A loop phenylalanine was the only aromatic residue in the site this nanobody (VHH) addressed on its target, an archaeal MoaD/ThiS family protein. All complexes described here were computed models, and all outcomes were predictions drawn from them rather than measurements.

Target sequence: MHIEVLCFGPLAEALGWRNRQVILPDAARIIDLVSQLGIEVWNTAGLAFAINGEMATSDSILTEGMEVALLPPLSGG

Starting nanobody: QVQLVESGGGLVQVGGSLRLSCVVSGSVGRILYYGWYRQAPGKRREMVADILFYGGTDYAGSVKGRFTISRDNAKKTSYLQMNNVKPEDTGVYYCRLLAGGSYWGQGTQVTVSS

Computed backbone of the complex, before any changes:
């Protein structure tokens, strides 16, 4: 399935892109997207997620054509 | 229905300043992101500045140090302060919102005159 991925801030700088279409297996979750992009370190640092502009979690199931925003933290709190 | 209304565009002299506003009307979910984009004649739309829900900001290299994005969550409004404008800043400026949906405004024209 095809997912539109949006990246912002330091994550976009680290990846070298701000938006990209990503192909994932059917029934993949956001955590599977994180793994495929190799950004697990960002997830442990407090990466937030949105699907079609709504807050989501790493366990959220993805479907064809969804827009996933990867929202990096700017501070540890 | 959610609507984004940009305002504050117009004619500005090189080296001048302009403040754009994006007001969100309608019932939205939690606001996660405001972005400002622009499109110059003959070019693709490009990101100018954005601000995430916890306050983090990012800027295109061509505007860094000259433009400042801010927001007022109580007013559901984002601002783009444009200082020391250059002819290359001419274009239509669009607001982008992520808040229970992904939304774009209609755009406001900024024209920098020499």

Numbering runs sequentially along each chain, without an antibody scheme. In the starting model, the binder's Y33 and L52 lay against that phenylalanine, target F8, while binder L32 and Y54 covered hydrophobic surface formed by target M55 and L71 to L74. Salt bridges joined binder D58 to target R18 and binder R96 to target E67, and the CDR3 backbone paired with the target loop at N52 and G53. Each mutant carried one swap in the binder and was compared with the working design, the best sequence up to that point.

## Mutant 1: F53->Y

F53, in the binder's CDR2, only grazed target M55 and L71. With tyrosine in its place, predicted binding was essentially unchanged, and the swap was not kept. The new ring rested on target L71, but the added hydroxyl apparently offered little over phenylalanine.

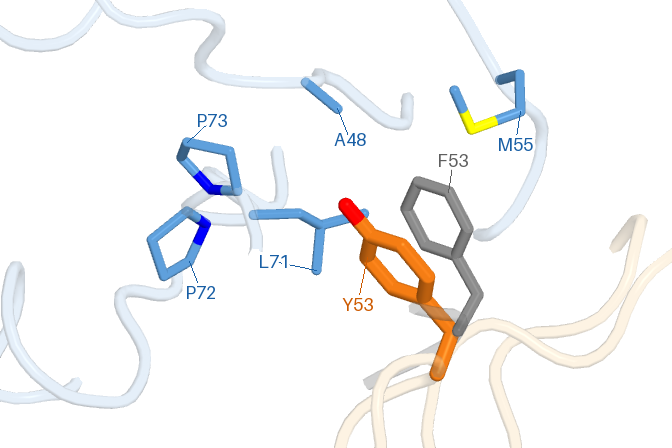
F53->Y beside target M55 and L71, with the old side chain in gray, the new one in orange and target residues in blue. Only one of the repeated predictions is pictured each time, with dashes for its possible hydrogen bonds; the description keeps to bonds found in a majority of the models.

## Mutant 2: G101->F

G101 in CDR3 made a backbone hydrogen bond with the backbone of target N52. The phenylalanine mutant ranked lower and could not be placed reliably on the target. A close approach of two backbones may have left little room for a side chain.

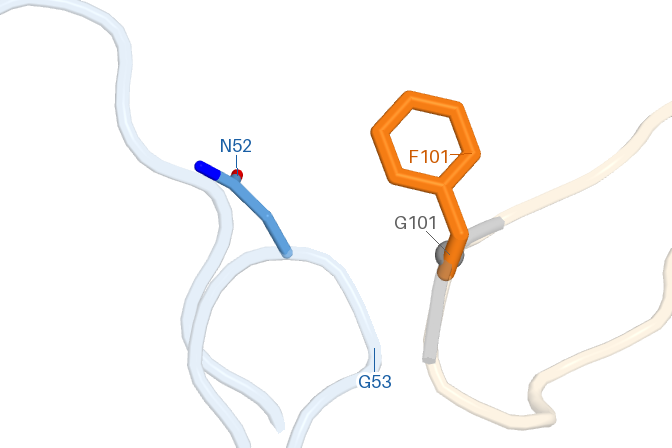
G101->F with target N52 and G53.

## Mutant 3: Y54->V

Y54 in CDR2 hydrogen-bonded to the backbone of target P72 and lay across P72, P73 and L74. Predicted affinity fell with valine, and the model gave no dependable binding mode. Valine is short and its side chain has no hydrogen-bond donor, so it probably gave up both the bond and much of the packing.

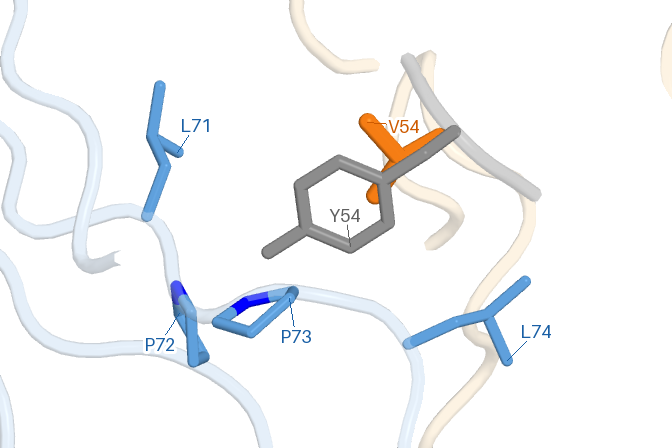
Y54->V alongside target L71 through L74.

## Mutant 4: S102->T

S102 in CDR3 formed a hydrogen bond with target E67. Swapping it for threonine was computed to be unfavorable, and the geometry of the complex became uncertain. Threonine keeps a hydroxyl, which suggests that the extra bulk of its methyl group was the difficulty.

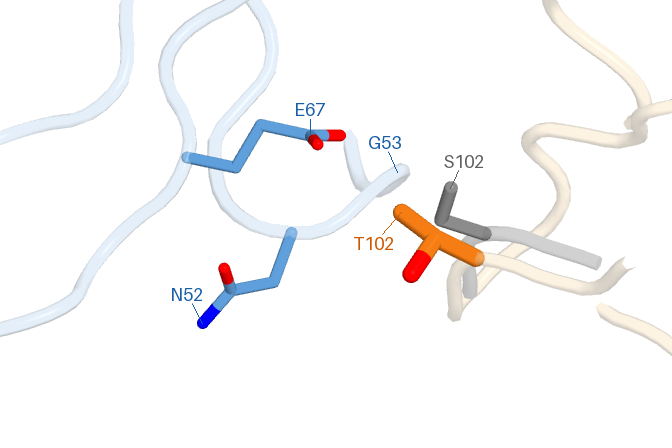
S102->T near target N52, G53 and E67.

## Mutant 5: D50->S

D50 in CDR2 made only marginal contact with target F8 and R18. The serine mutant was predicted to bind more weakly, with no well-defined placement. Such light contacts do not explain the loss, although the aspartate may have offered longer-range attraction to the target's positively charged R18.

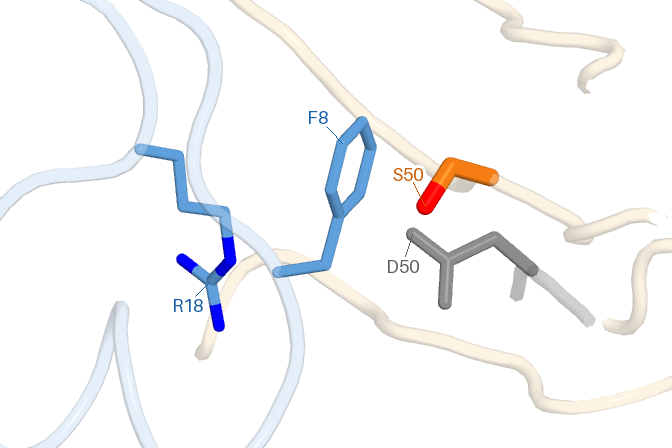
D50->S with target F8 and R18.

## Mutant 6: G101->S

Serine put a small polar side chain on binder G101, the backbone partner of target N52. Predicted binding was reduced, and no trustworthy complex emerged. Since serine and phenylalanine both fared poorly, the loop may have needed a close fit or backbone angles that only glycine readily allows.

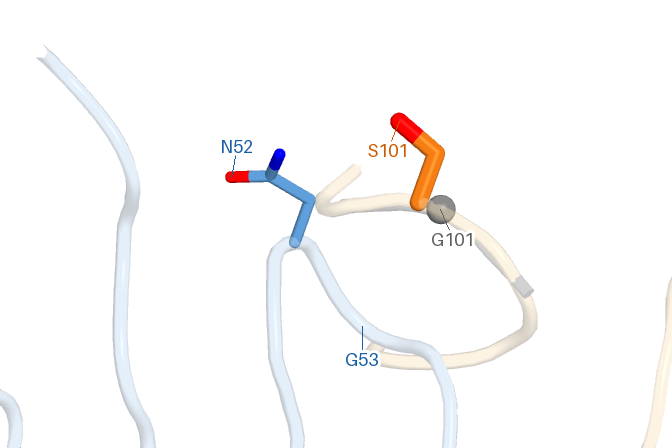
G101->S next to target N52 and G53.

## Mutant 7: G100->S

The neighboring CDR3 glycine, G100, was hydrogen-bonded to target G53, backbone to backbone. With serine here the design ranked lower, and its position on the target was unresolved. This glycine, too, probably helped the binder loop bend into register with the target loop.

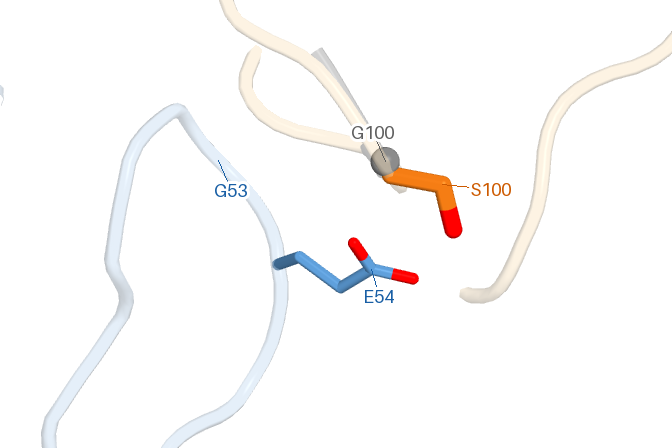
G100->S beside target G53 and E54.

## Mutant 8: R96->G

R96 in CDR3 formed the salt bridge with target E67. When it became glycine, predicted affinity fell and the model no longer settled on an interface. Removing the charge pair was the likeliest cause, though glycine could also have loosened the base of the loop.

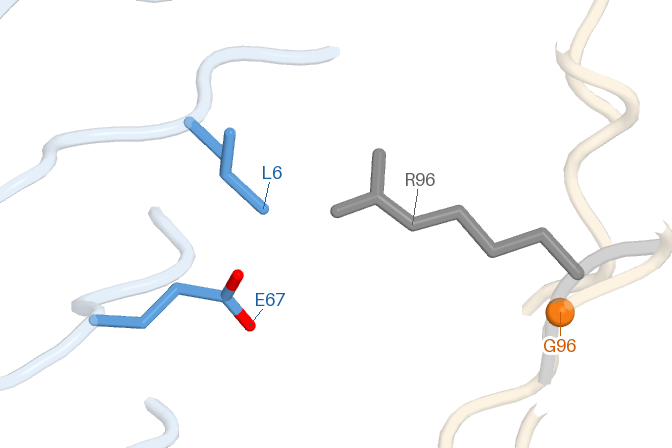
R96->G with target L6 and E67.

## Mutant 9: G101->D

Aspartate brought a negative charge to binder position 101, where glycine had bonded to the backbone of target N52. The swap was computed to be unfavorable and left no reliable contacts to inspect. Aromatic, small polar and acidic replacements had now all ranked lower, pointing to a need for glycine itself.

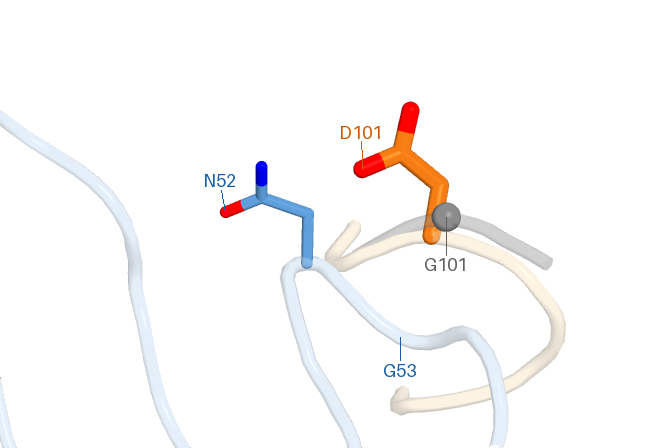
G101->D near target N52 and G53.

## Mutant 10: G56->A

G56 in CDR2 just brushed target L74. Alanine improved predicted binding, and this mutant became the working design. A56 made no persistent contact with the target, and binder Y54 lost its packing against target P72 while keeping the hydrogen bond. The contacts therefore do not account for the gain. One possibility is that alanine, being less flexible than glycine, steadied CDR2 in a useful shape.

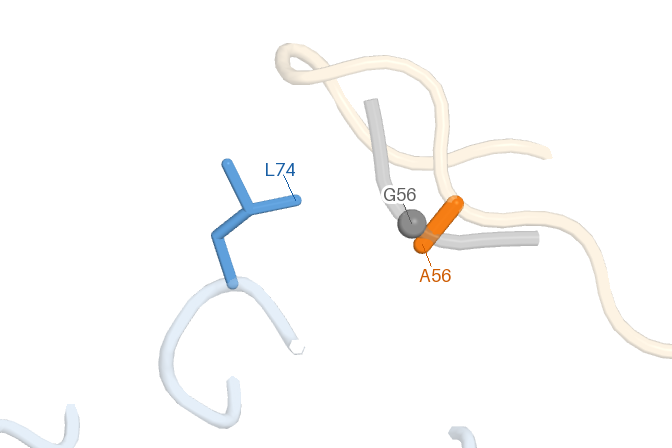
G56->A beside target L74.

## Mutant 11: Y54->K

In the working design, now carrying A56, binder Y54 bonded to the backbone of target P72 and leaned on P73 and L74. Lysine sharply reduced predicted binding, and no credible arrangement was found. Lysine can donate hydrogen bonds, but its flexible, charged side chain was probably a poor substitute for a flat ring on this nonpolar stretch.

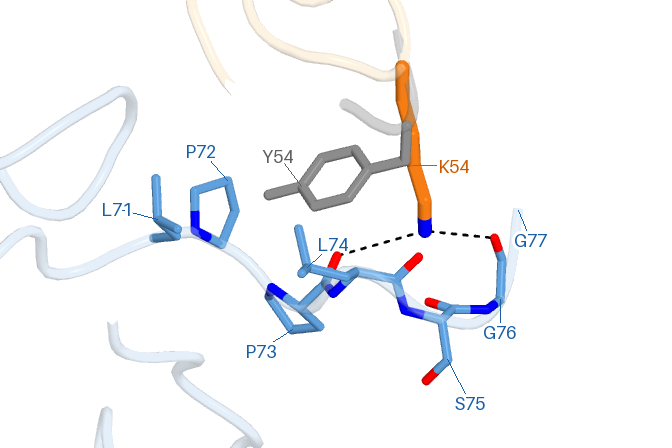
Y54->K along the target's C-terminal residues, L71 to G77.

## Mutant 12: L32->I

L32 in CDR1 rested against target M55. Its isomer isoleucine ranked lower. I32 touched target G53, E54, M55 and L71, but packing was lost elsewhere: binder Y54 with target P73, binder D58 with target G9, and binder R96 with target L6. Branching closer to the backbone may have shifted how the nanobody sat, so that local gains came at the expense of the wider interface.

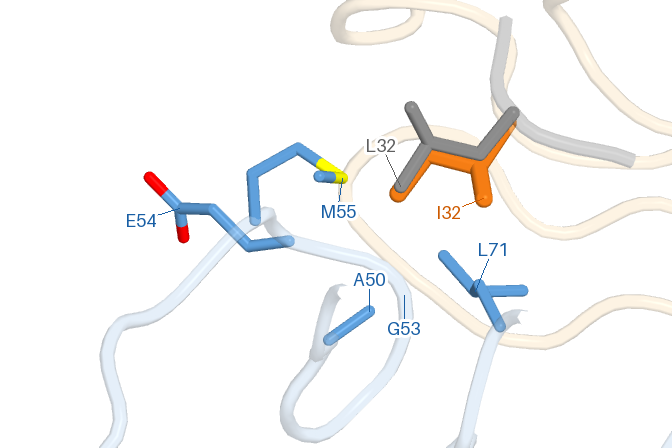
L32->I among target G53, E54, M55 and L71.

## Mutant 13: L32->A

This swap cut binder L32, in contact with target M55, back to a methyl group. The mutant was predicted to bind far more weakly and had no clear binding mode. Alanine was presumably too short to fill the hydrophobic space that leucine had occupied.

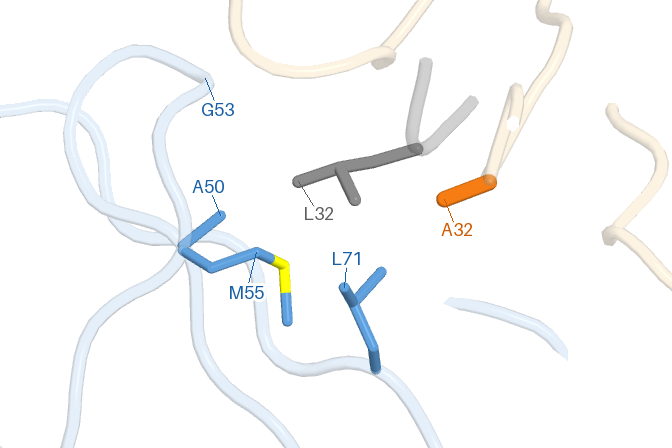
L32->A with target A50, G53, M55 and L71.

## Mutant 14: L32->M

Methionine offered a longer, unbranched chain where binder L32 met target M55. Predicted affinity fell steeply, and the complex was poorly defined. Together with isoleucine and alanine, this suggested that nonpolar character was not enough and that leucine's particular shape mattered.

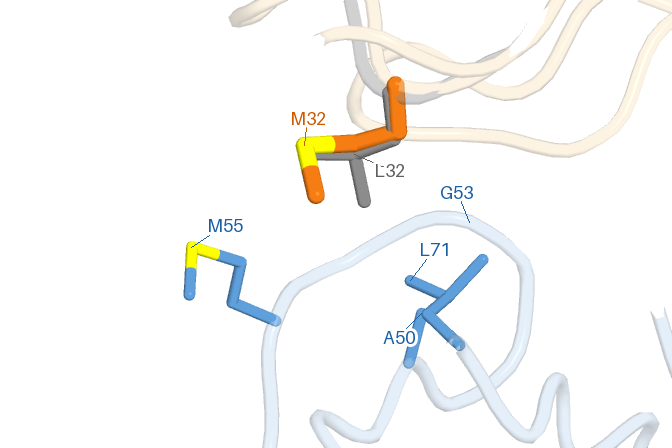
L32->M near target A50, G53, M55 and L71.

## Mutant 15: L52->Q

L52 in CDR2 touched both F8 and P72 of the target. The glutamine mutant ranked far lower, without a dependable placement. A polar amide between those nonpolar rings would likely have shed water without finding hydrogen-bond partners in return.

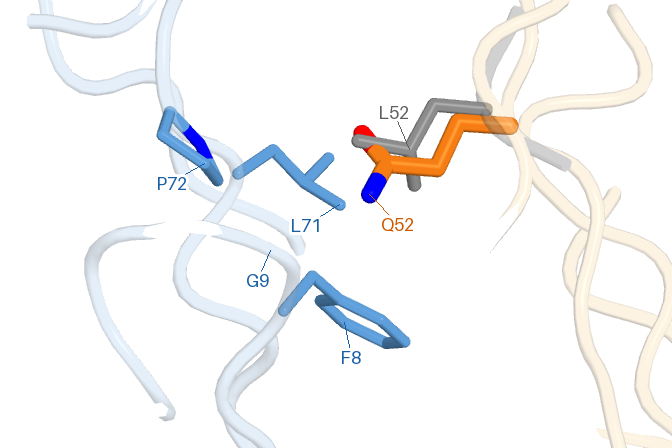
L52->Q beside target F8, G9, L71 and P72.

## Mutant 16: S102->R

Arginine replaced binder S102, a hydrogen-bond partner of target E67. The swap was computed to be strongly unfavorable, and the model was too uncertain to show any new salt bridge. Target E67 was already paired with binder R96, and, as with threonine, there may have been no room for more than serine.

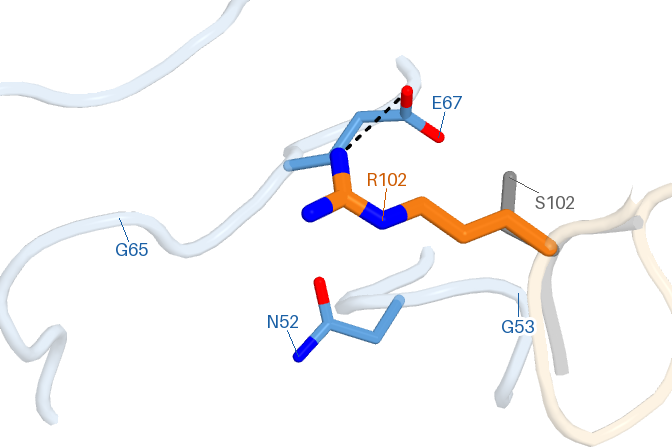
S102->R with target N52, G53, G65 and E67.

## Mutant 17: Y54->L

Leucine took the place of binder Y54, which had bonded to the backbone of target P72 and covered P73 and L74. Predicted binding was greatly reduced, with no settled interface. Like valine, leucine has neither a ring nor a side-chain donor, so hydrophobic bulk alone seemed insufficient here.

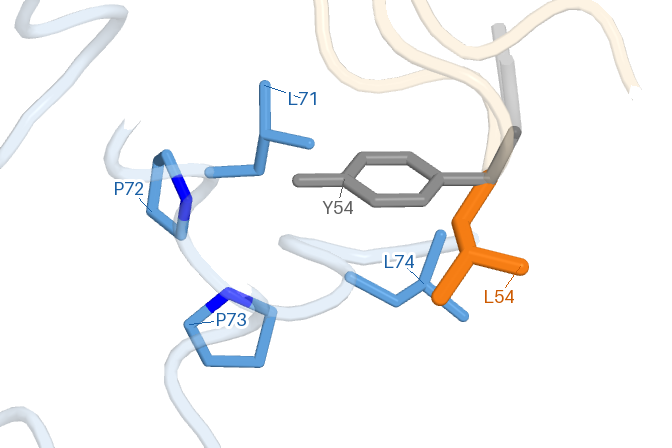
Y54->L alongside target L71 through L74.

## Mutant 18: Y54->H

Histidine was swapped in for binder Y54, with its hydrogen bond to the target P72 backbone and its packing against P73 and L74. Predicted affinity rose greatly, and the mutant became the working design. H54 kept all of those interactions, and neighboring binder F53 gained packing against target L71. Unlike valine, lysine and leucine, histidine shares tyrosine's combination of a flat ring and a donor. Its shorter reach may have let CDR2 sit closer to the target.

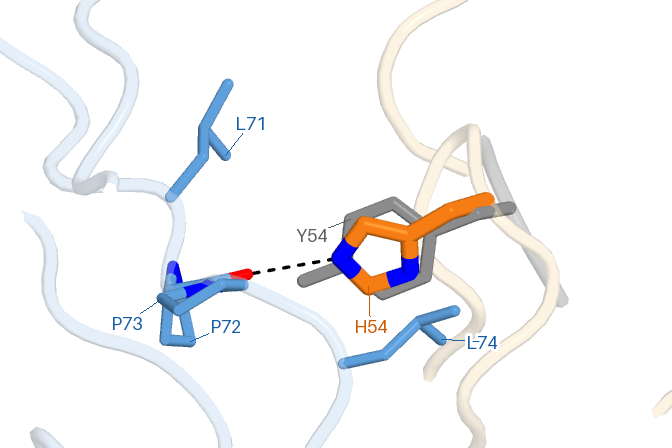
Y54->H with target L71, P72, P73 and L74.

## The final design

The best design overall carried G56->A/Y54->H. It ranked far higher than the starting nanobody, and its interface was modeled with confidence.

Final sequence: QVQLVESGGGLVQVGGSLRLSCVVSGSVGRILYYGWYRQAPGKRREMVADILFHGATDYAGSVKGRFTISRDNAKKTSYLQMNNVKPEDTGVYYCRLLAGGSYWGQGTQVTVSS

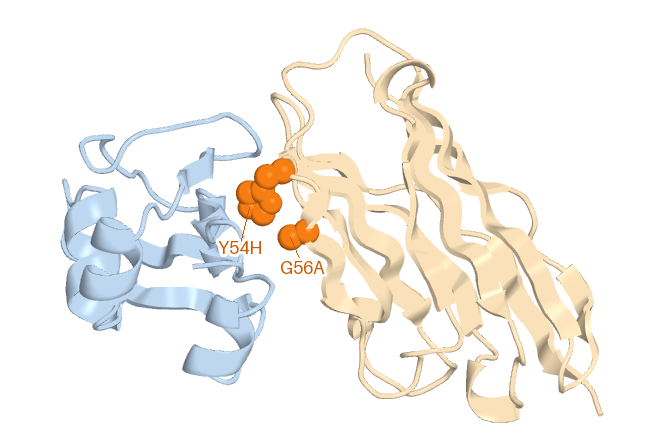
The whole final complex, with the target in pale blue, the binder in pale orange and the side chains of G56->A/Y54->H as orange spheres.

## What this target wants from a binder

The predictions favored closely fitted hydrophobic side chains over the target's nonpolar surface: leucine at binder position 32 against target M55 and L71, and leucine at 52 against target F8 and P72. Binder F53 rested on target A48 and L71 in the final model, and tyrosine there had ranked about equally in the starting design. At binder position 54, the preference was for a flat ring able to hydrogen-bond to the backbone of target P72, with histidine well ahead of tyrosine. Alanine was favored over glycine at binder position 56, perhaps through loop shape.

In CDR3, the models favored arginine at 96 and serine at 102 facing target E67, with glycines at 100 and 101 beside the target's N52 and G53 loop, although only G100 retained its backbone bond in the final model. Binder Y33 on target F8, and binder M47 and D58 at target R18, also contributed contacts but were never varied.

The predictions argued against adding side chains to those CDR3 glycines, enlarging binder S102, removing the charge of binder R96 or D50, reshaping binder L32, making binder L52 polar, or giving up the ring at binder position 54.